# Refining a minibinder against a Shewanella DUF6950 protein

The target was a DUF6950 family protein from Shewanella, possibly a single domain of it, and the binder was a 64-residue miniprotein.

Target sequence: MSLAEFVAQNRATSFSWGEHDCCLLAANWLMANGYDDLAIEFRGHYSSELGAMRAIRRAGFASIAELLEAKLGQATPPLLLRRGAVVLLDTPEGDAVGMYQGSDCFALATYGLVAYPKTNIKMGWNV

Starting binder sequence: MIENVDGYQIRIEPADGFLEVYVTPEEKAGSPDDAAVSFEVLRERMSEEEALRIAKRFIALLKQ

Structure prediction before any mutation:
């Protein structure tokens, strides 16, 4: 399944912490690419932003970046990122997890799906 | 709606139960494919005024 098809399937699903958020959308995309559910220990176990951050800390990670490095390994050099890569993005609401589309990146915010410029990428992983 | 802020055009258009918001450099205004950032929100969850405020925060970020 292409990233464009995946995004289209999910554009109308409402944001819900612990069920449909930026991290879980990225985890779902990874499963569509043959990964196990990298968010299995988190899915369904929080219902707020604070709850999400507590769950990450309880699992032993200080940040989303640290969690991504633990799950996905060493970040890909930015110039080598390809369409479908998982990316950590700088956003007005803080760090968010998204998917690289080429000229932009998609990530789910509490209010809806956002297409961010690739200049917002902090780190990325080809998958 | 259309509003110009700090060298960007903000365009907010209703579509299929969503508000679609486009933030485009003024020199490229007139093509939605040239937006620097865009987002969509469910119309029942957000007013155009709220979407405009979010778009302005994106402009602040783009100017860094």
């Amino acid at each position: 399944m292409s990233l464009a098809e995946f995004v289209a399937q999910n554009r109308a699903t409402s944001f819900s912490w612990g069920e449909h958020d930026c991290c879980l959308l990225a985890a779902n995309w990874l499963m569509a690419n043959g990964y196990d559910d990298l968010a299995i220990e988190f899915r369904g176990h929080y219902s707020s932003e604070l709850g999400a951050m507590r769950a990450i800390r309880r699992a032993g990670f200080a940040s989303i970046a640290e969690l991504l490095e633990a799950k996905l390994g060493q970040a890909t050099p930015p110039l080598l990122l390809r369409r479908g890569a998982v990316v950590l993005l700088d956003t007005p609401e803080g760090d968010a997890v998204g998917m690289y589309q080429g000229s932009d990146c998609f990530a789910l915010a509490t209010y809806g799906l956002v297409a961010y410029p690739k200049t917002n990428i902090k780190m990325g992983w080809n998958v | 709606m259309i509003e110009n802020v700090d060298g960007y055009q903000i365009r907010i258009e209703p579509a299929d139960g969503f508000l679609e918001v486009y933030v485009t450099p003024e020199e490229k205004a007139g093509s939605p494919d040239d937006a620097a950032v865009s987002f969509e929100v469910l119309r029942e969850r957000m007013s155009e005024e709220e979407a405009l405020r979010i778009a302005k925060r994106f402009i602040a970020l783009l100017k860094q």

The site centred on a target strand containing Leu113 to Tyr116, with Tyr111, a loop around Pro92 and the stretch from Arg11 to Ser14 nearby. The binder's fourth strand paired with the target strand through backbone hydrogen bonds from Ser38 and Glu40, while its helix lay against target Tyr111 and Pro92.

All structures and outcomes described here came from computation, and none was checked in the laboratory. Each variant was compared with the parent sequence, meaning the best design up to that point, and every swap was made in the binder.

Variant 1. F18L+L42I+R57W was predicted to be harmful. In the parent sequence, Phe18 rested against target Arg11 and Ala12, Leu42 grazed target Ser14, and Arg57 bonded to the target's Pro92 backbone and Glu93 side chain. The variant could not be placed reliably. Losing the aromatic ring or the salt bridge may have mattered, but the swaps were not tested separately.

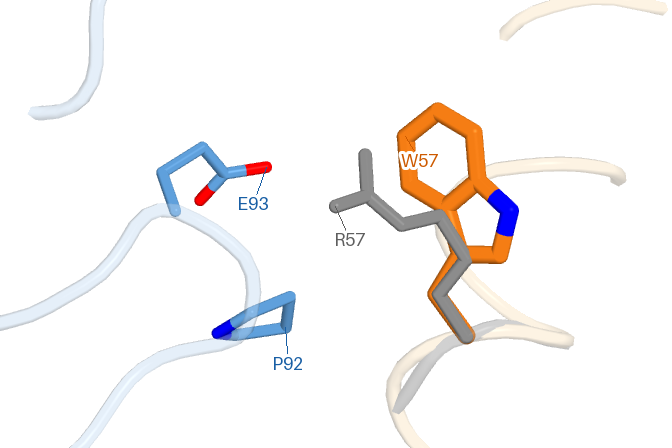
R57W near target Pro92 and Glu93, overlaid on the parent pose, with the old side chain in gray, the new one in orange and target residues in blue. Throughout, dashed lines are the polar contacts of just the one model drawn; the discussion ignores those that don't recur across predictions.

Variant 2. With F18G+R45L, predicted binding was reduced. Glycine removed the ring that had covered target Arg11 and Ala12, and leucine replaced a loop arginine lying at the fringe of target Ser14 and Phe15. No dependable complex emerged. Glycine generally suits strands poorly, so it may also have loosened the binder's third strand.

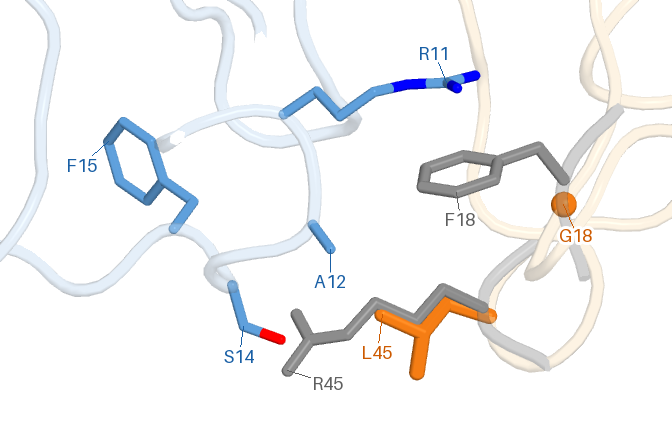
R45L and F18G, superimposed on the parent pose, with target Arg11, Ala12, Ser14 and Phe15.

Variant 3. E40M+R53E also reduced predicted binding. Binder Glu40 had formed a salt bridge with target Arg11, which neutral methionine cannot do, whereas Arg53 on the binder's helix had no lasting contact with the target. That made position 40 the likelier cause, although the variant's placement was too uncertain to confirm it.

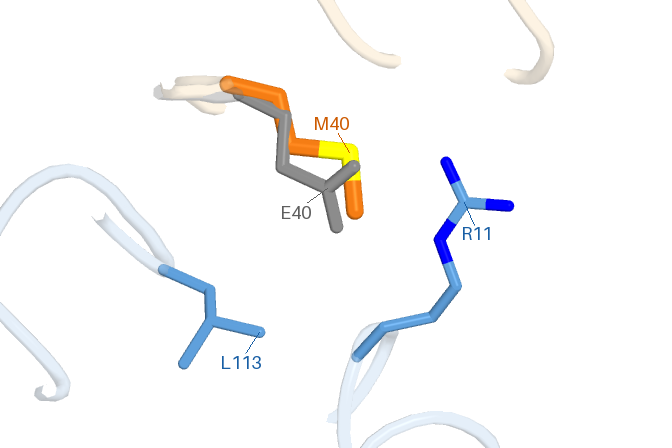
E40M, laid onto the parent pose, beside target Arg11 and Leu113.

Variant 4. A36G+F58I+L61I left predicted binding about unchanged, and the parent sequence was kept. Binder Phe58 had nestled among target Pro92, Val114 and Tyr116, while the smaller isoleucine only skimmed Pro92 and Tyr111. Binder Ile61 still met target Pro92, and position 36 stayed peripheral. Elsewhere, binder Val41 and Arg57 lost contacts while Val37 and Arg45 gained some, so the changes may have cancelled out.

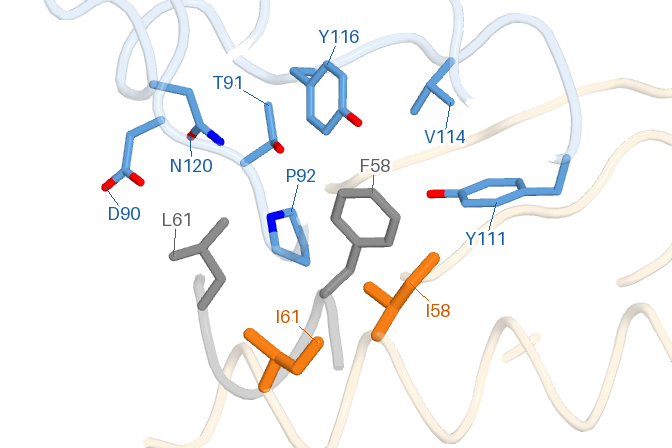
F58I and L61I among target residues including Pro92, Tyr111, Val114 and Tyr116.

Variant 5. The single swap L42K was predicted to be harmful. Leu42, on the binder's fourth strand, had made only glancing contact with target Ser14, and the lysine variant had no trustworthy binding geometry. So faint an original contact did not explain the loss.

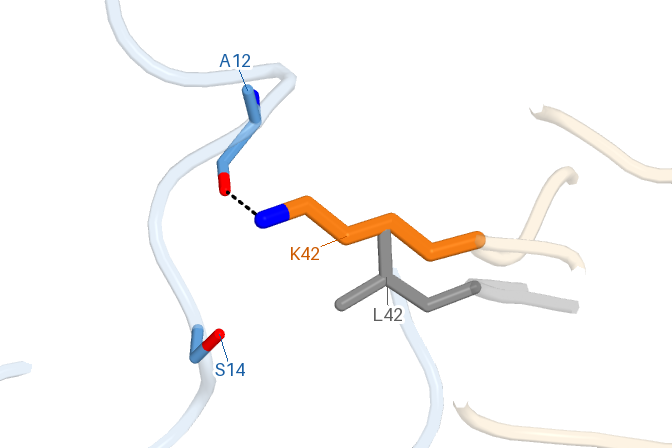
L42K next to target Ala12 and Ser14.

Variant 6. Predicted binding fell with F18W+F39L+E40Y. Binder Phe18 and Glu40 had both lain against target Arg11, and binder Phe39 against target Tyr111 and Val114. The new arrangement was uncertain. Plausible causes included the loss of the negative charge near Arg11, crowding by larger rings, and a smaller hydrophobic surface at binder position 39.

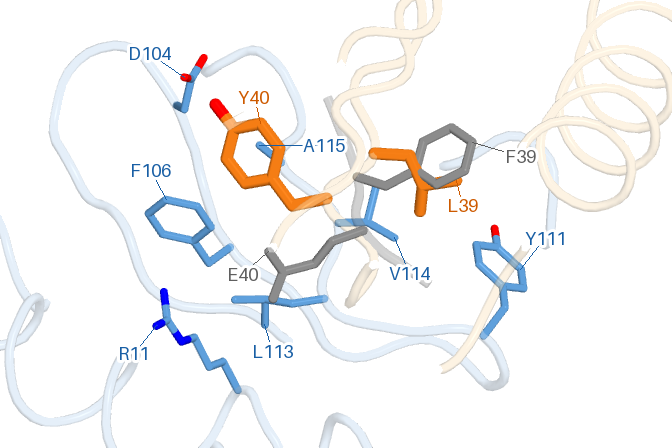
E40Y and F39L with target residues including Arg11, Tyr111, Leu113 and Val114.

Variant 7. V41S greatly improved predicted binding, and this variant became the parent sequence. Valine, on the binder's fourth strand, had simply leaned on target Tyr111, whereas serine formed a hydrogen bond to that residue's backbone. Because the swap came alone, the gain belonged to it. A small polar side chain probably suited this spot because it could satisfy a backbone group that valine's side chain could not.

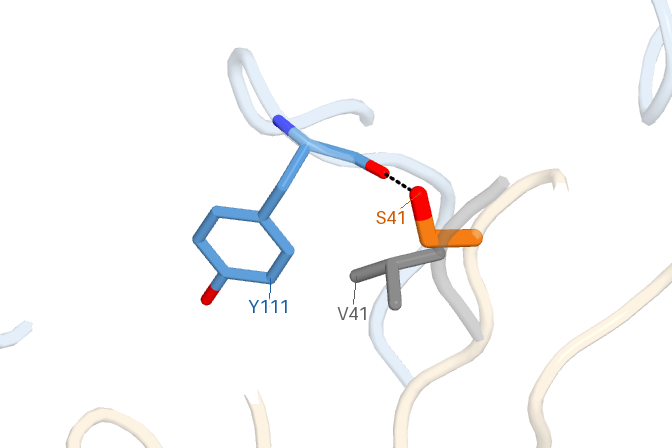
V41S beside target Tyr111.

Variant 8. L42K+R53E+F58H was predicted to be very helpful, and all three swaps were carried forward. Binder Lys42 kept the contact that leucine now made with target Ala12 and added hydrogen bonds to the Ala12 backbone and to Ser14. Binder His58 gave up target Val114 but stayed against Pro92 and Tyr116 and hydrogen-bonded to Tyr111. Binder Glu53 had no persistent partner, while Val37, Glu40 and Leu61 gained packing. No single swap could take the credit. L42K had been unfavorable alone in variant 5, so its effect may have depended on Ser41 or on the accompanying swaps.

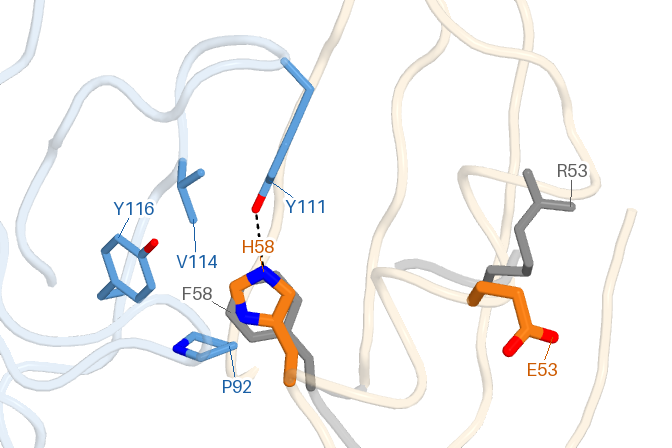
F58H and R53E with target Pro92, Tyr111, Val114 and Tyr116.

Variant 9. L61W reduced predicted binding. Leu61, on the binder's helix, lay along target Asp90, Thr91 and Pro92, and tryptophan kept those neighbors while also reaching target Asn120. However, binder Lys42 lost its hydrogen bond to target Ser14, and binder His58 lost its packing against target Tyr116. The bulky ring may have gained local surface at the cost of the wider fit.

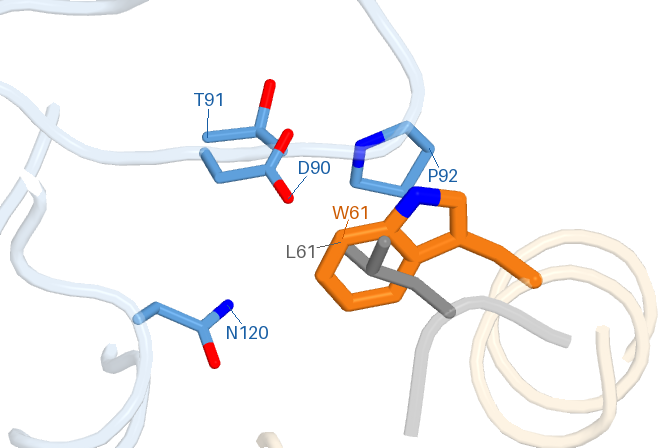
L61W with target Asp90, Thr91, Pro92 and Asn120.

Variant 10. R45E+E50R improved predicted binding and was adopted into the parent sequence. In the binder's loop, Arg45 had only brushed target Ser14, Phe15 and Thr110, whereas glutamate, a good acceptor, formed a hydrogen bond with Ser14. Helix position 50 went from no regular contact to a marginal one with target Tyr111. The new hydrogen bond was the more obvious explanation, but neither swap was tried alone.

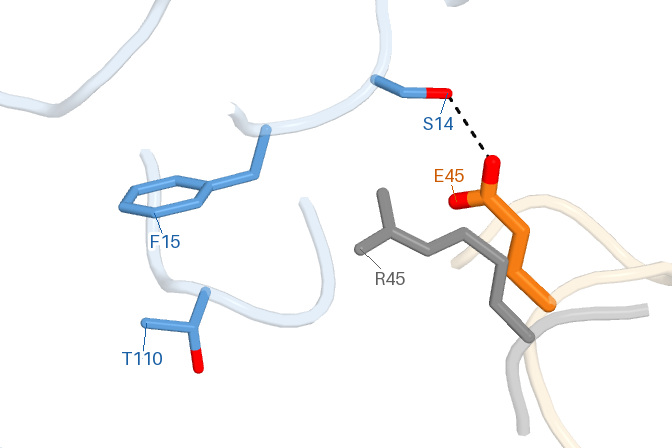
R45E near target Ser14, Phe15 and Thr110.

Variant 11. The pair F18Y+E40R was predicted to be harmful. Binder Arg40 put a positive charge beside target Arg11, where glutamate had offered a salt bridge, and the backbone bond to target Leu113 disappeared. Binder Tyr18 retained only a faint contact with target Ala12. Binder Glu20 also lost its salt bridge to Arg11, and binder Val37 and Glu45 let go of target Tyr116 and Ser14, respectively. Charge repulsion probably contributed to this broad loosening.

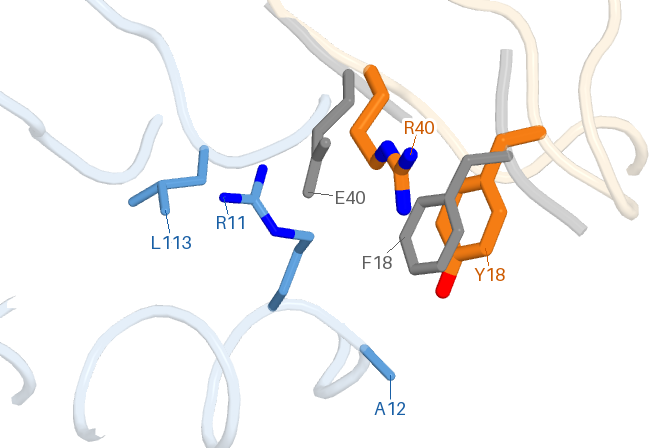
E40R and F18Y with target Arg11, Ala12 and Leu113.

Variant 12. Predicted binding was sharply reduced by A36I+E45S+H58N. The shorter binder Ser45 lost the hydrogen bond to target Ser14. Binder Asn58 hardly reached target Pro92 and Tyr111, giving up histidine's packing and hydrogen bond, while Ile36 stayed at the margin near target Pro117. A salt bridge gained between binder Arg57 and target Glu93 evidently did not compensate.

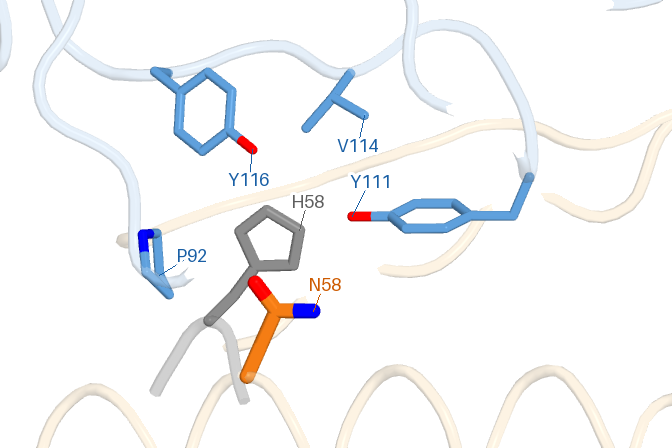
H58N with target Pro92, Tyr111, Val114 and Tyr116.

Variant 13. E40K+S41V+K42L was predicted to be very harmful. Restoring valine and leucine removed the binder's hydrogen bonds from these positions to target Tyr111, Ala12 and Ser14. The binder also adopted a different pose, in which its Lys40 formed a salt bridge with target Asp104 and paired with the backbone of Ala115 instead of Leu113. This suggested that the parent's residues 40 to 42 together helped hold the strands in register.

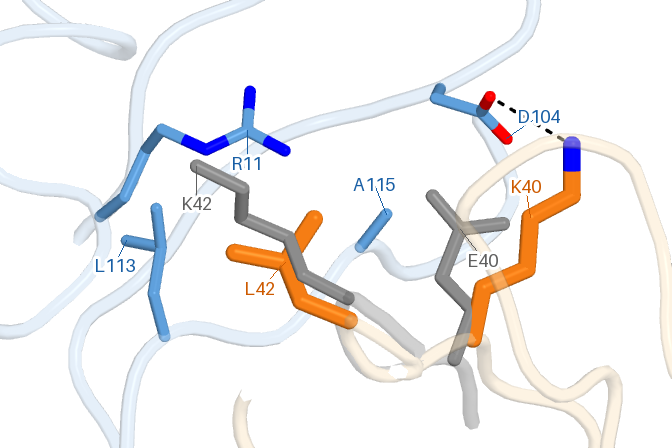
E40K and K42L with target Arg11, Asp104, Leu113 and Ala115, the parent binder being laid onto the new pose.

Variant 14. On its own, H58N greatly reduced predicted binding. Asparagine still sat against target Pro92, but the contact with target Tyr116 and the hydrogen bond to Tyr111 were gone. Binder Arg57 again gained a salt bridge with target Glu93, to no avail. This swap alone could therefore have accounted for much of the loss in variant 12. Polarity was apparently not enough here without the reach and flat surface of histidine's ring.

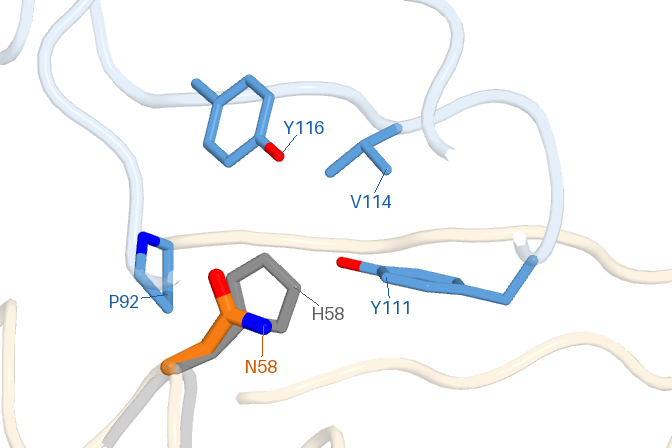
H58N among target Pro92, Tyr111, Val114 and Tyr116.

Variant 15. K42E+E45N+L62G brought a large reduction in predicted binding. It replaced binder Lys42 and Glu45, which had hydrogen-bonded to the target's Ala12 and Ser14 region, and Leu62, which lay just within reach of target Pro117. No reliable complex was obtained. The charge reversal may have upset the polar network, and glycine may have frayed the end of the binder's helix.

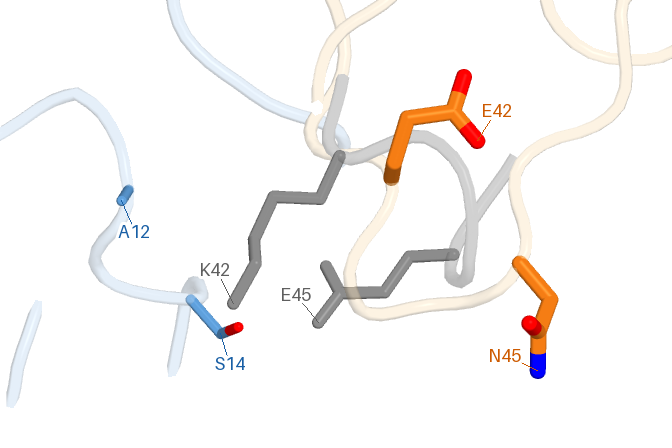
K42E and E45N, overlaid on the parent pose, near target Ala12 and Ser14.

Variant 16. E49Q was predicted to be harmless, but it offered no clear gain and was not kept. Neither glutamate nor glutamine at this position on the binder's helix engaged the target consistently, which probably explained why removing the charge mattered so little.

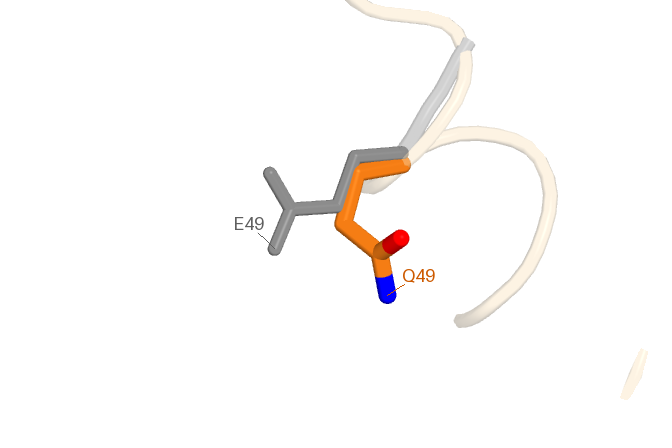
E49Q on the binder, with no target residue close enough to be drawn.

Variant 17. With E40F+K42P+H58Y, predicted binding was strongly reduced. The swaps replaced the binder's Glu40 salt bridge to target Arg11, its Lys42 hydrogen bonds to target Ala12 and Ser14, and the histidine bonded to target Tyr111. Proline also tends to disrupt strands, since it lacks a backbone NH. The variant's position on the target was uncertain, so the damage could not be assigned to any one swap.

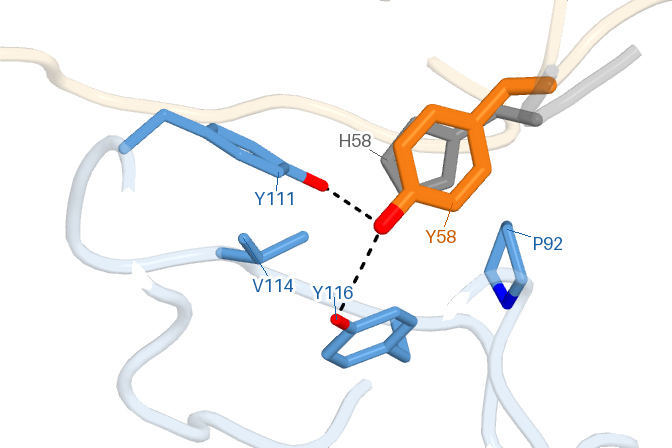
H58Y with target Pro92, Tyr111, Val114 and Tyr116.

The best design overall was variant 10, which carried V41S+L42K+R45E+E50R+R53E+F58H relative to the start. Its predicted binding was greatly improved, and its interface was modelled with confidence.

Final binder sequence: MIENVDGYQIRIEPADGFLEVYVTPEEKAGSPDDAAVSFESKREEMSEERALEIAKRHIALLKQ

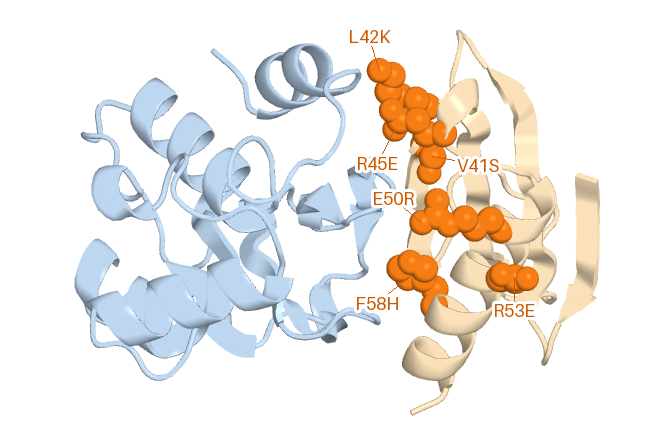
The whole final complex, with the target in pale blue, the binder in pale orange and the side chains that differ from the start as orange spheres.

The predictions favored a binder that paired its strand with the backbone of target Leu113 and Ala115 and flanked that pairing with well-placed polar groups. The clearest preferences were a small hydrogen-bonding serine at binder position 41 and a histidine at 58, able both to lie against target Pro92 and Tyr116 and to bond to Tyr111. Evidence from combined swaps also supported an acidic residue at binder position 40, joining Glu20 opposite target Arg11, and hydrogen-bonding Lys42 and Glu45 facing the target's Ala12 and Ser14 loop. Binder Phe18, Val37, Phe39, Met46, Ile54 and Leu61 supplied the hydrophobic contacts, although several of these were never varied.

The predictions disfavored asparagine at binder position 58, bulky tryptophan at 61, and Lys42 placed alone in the starting sequence. Every variant that replaced binder Phe18 or Glu40, including those with a positive charge at 40, also had reduced predicted binding, though always in company with other swaps.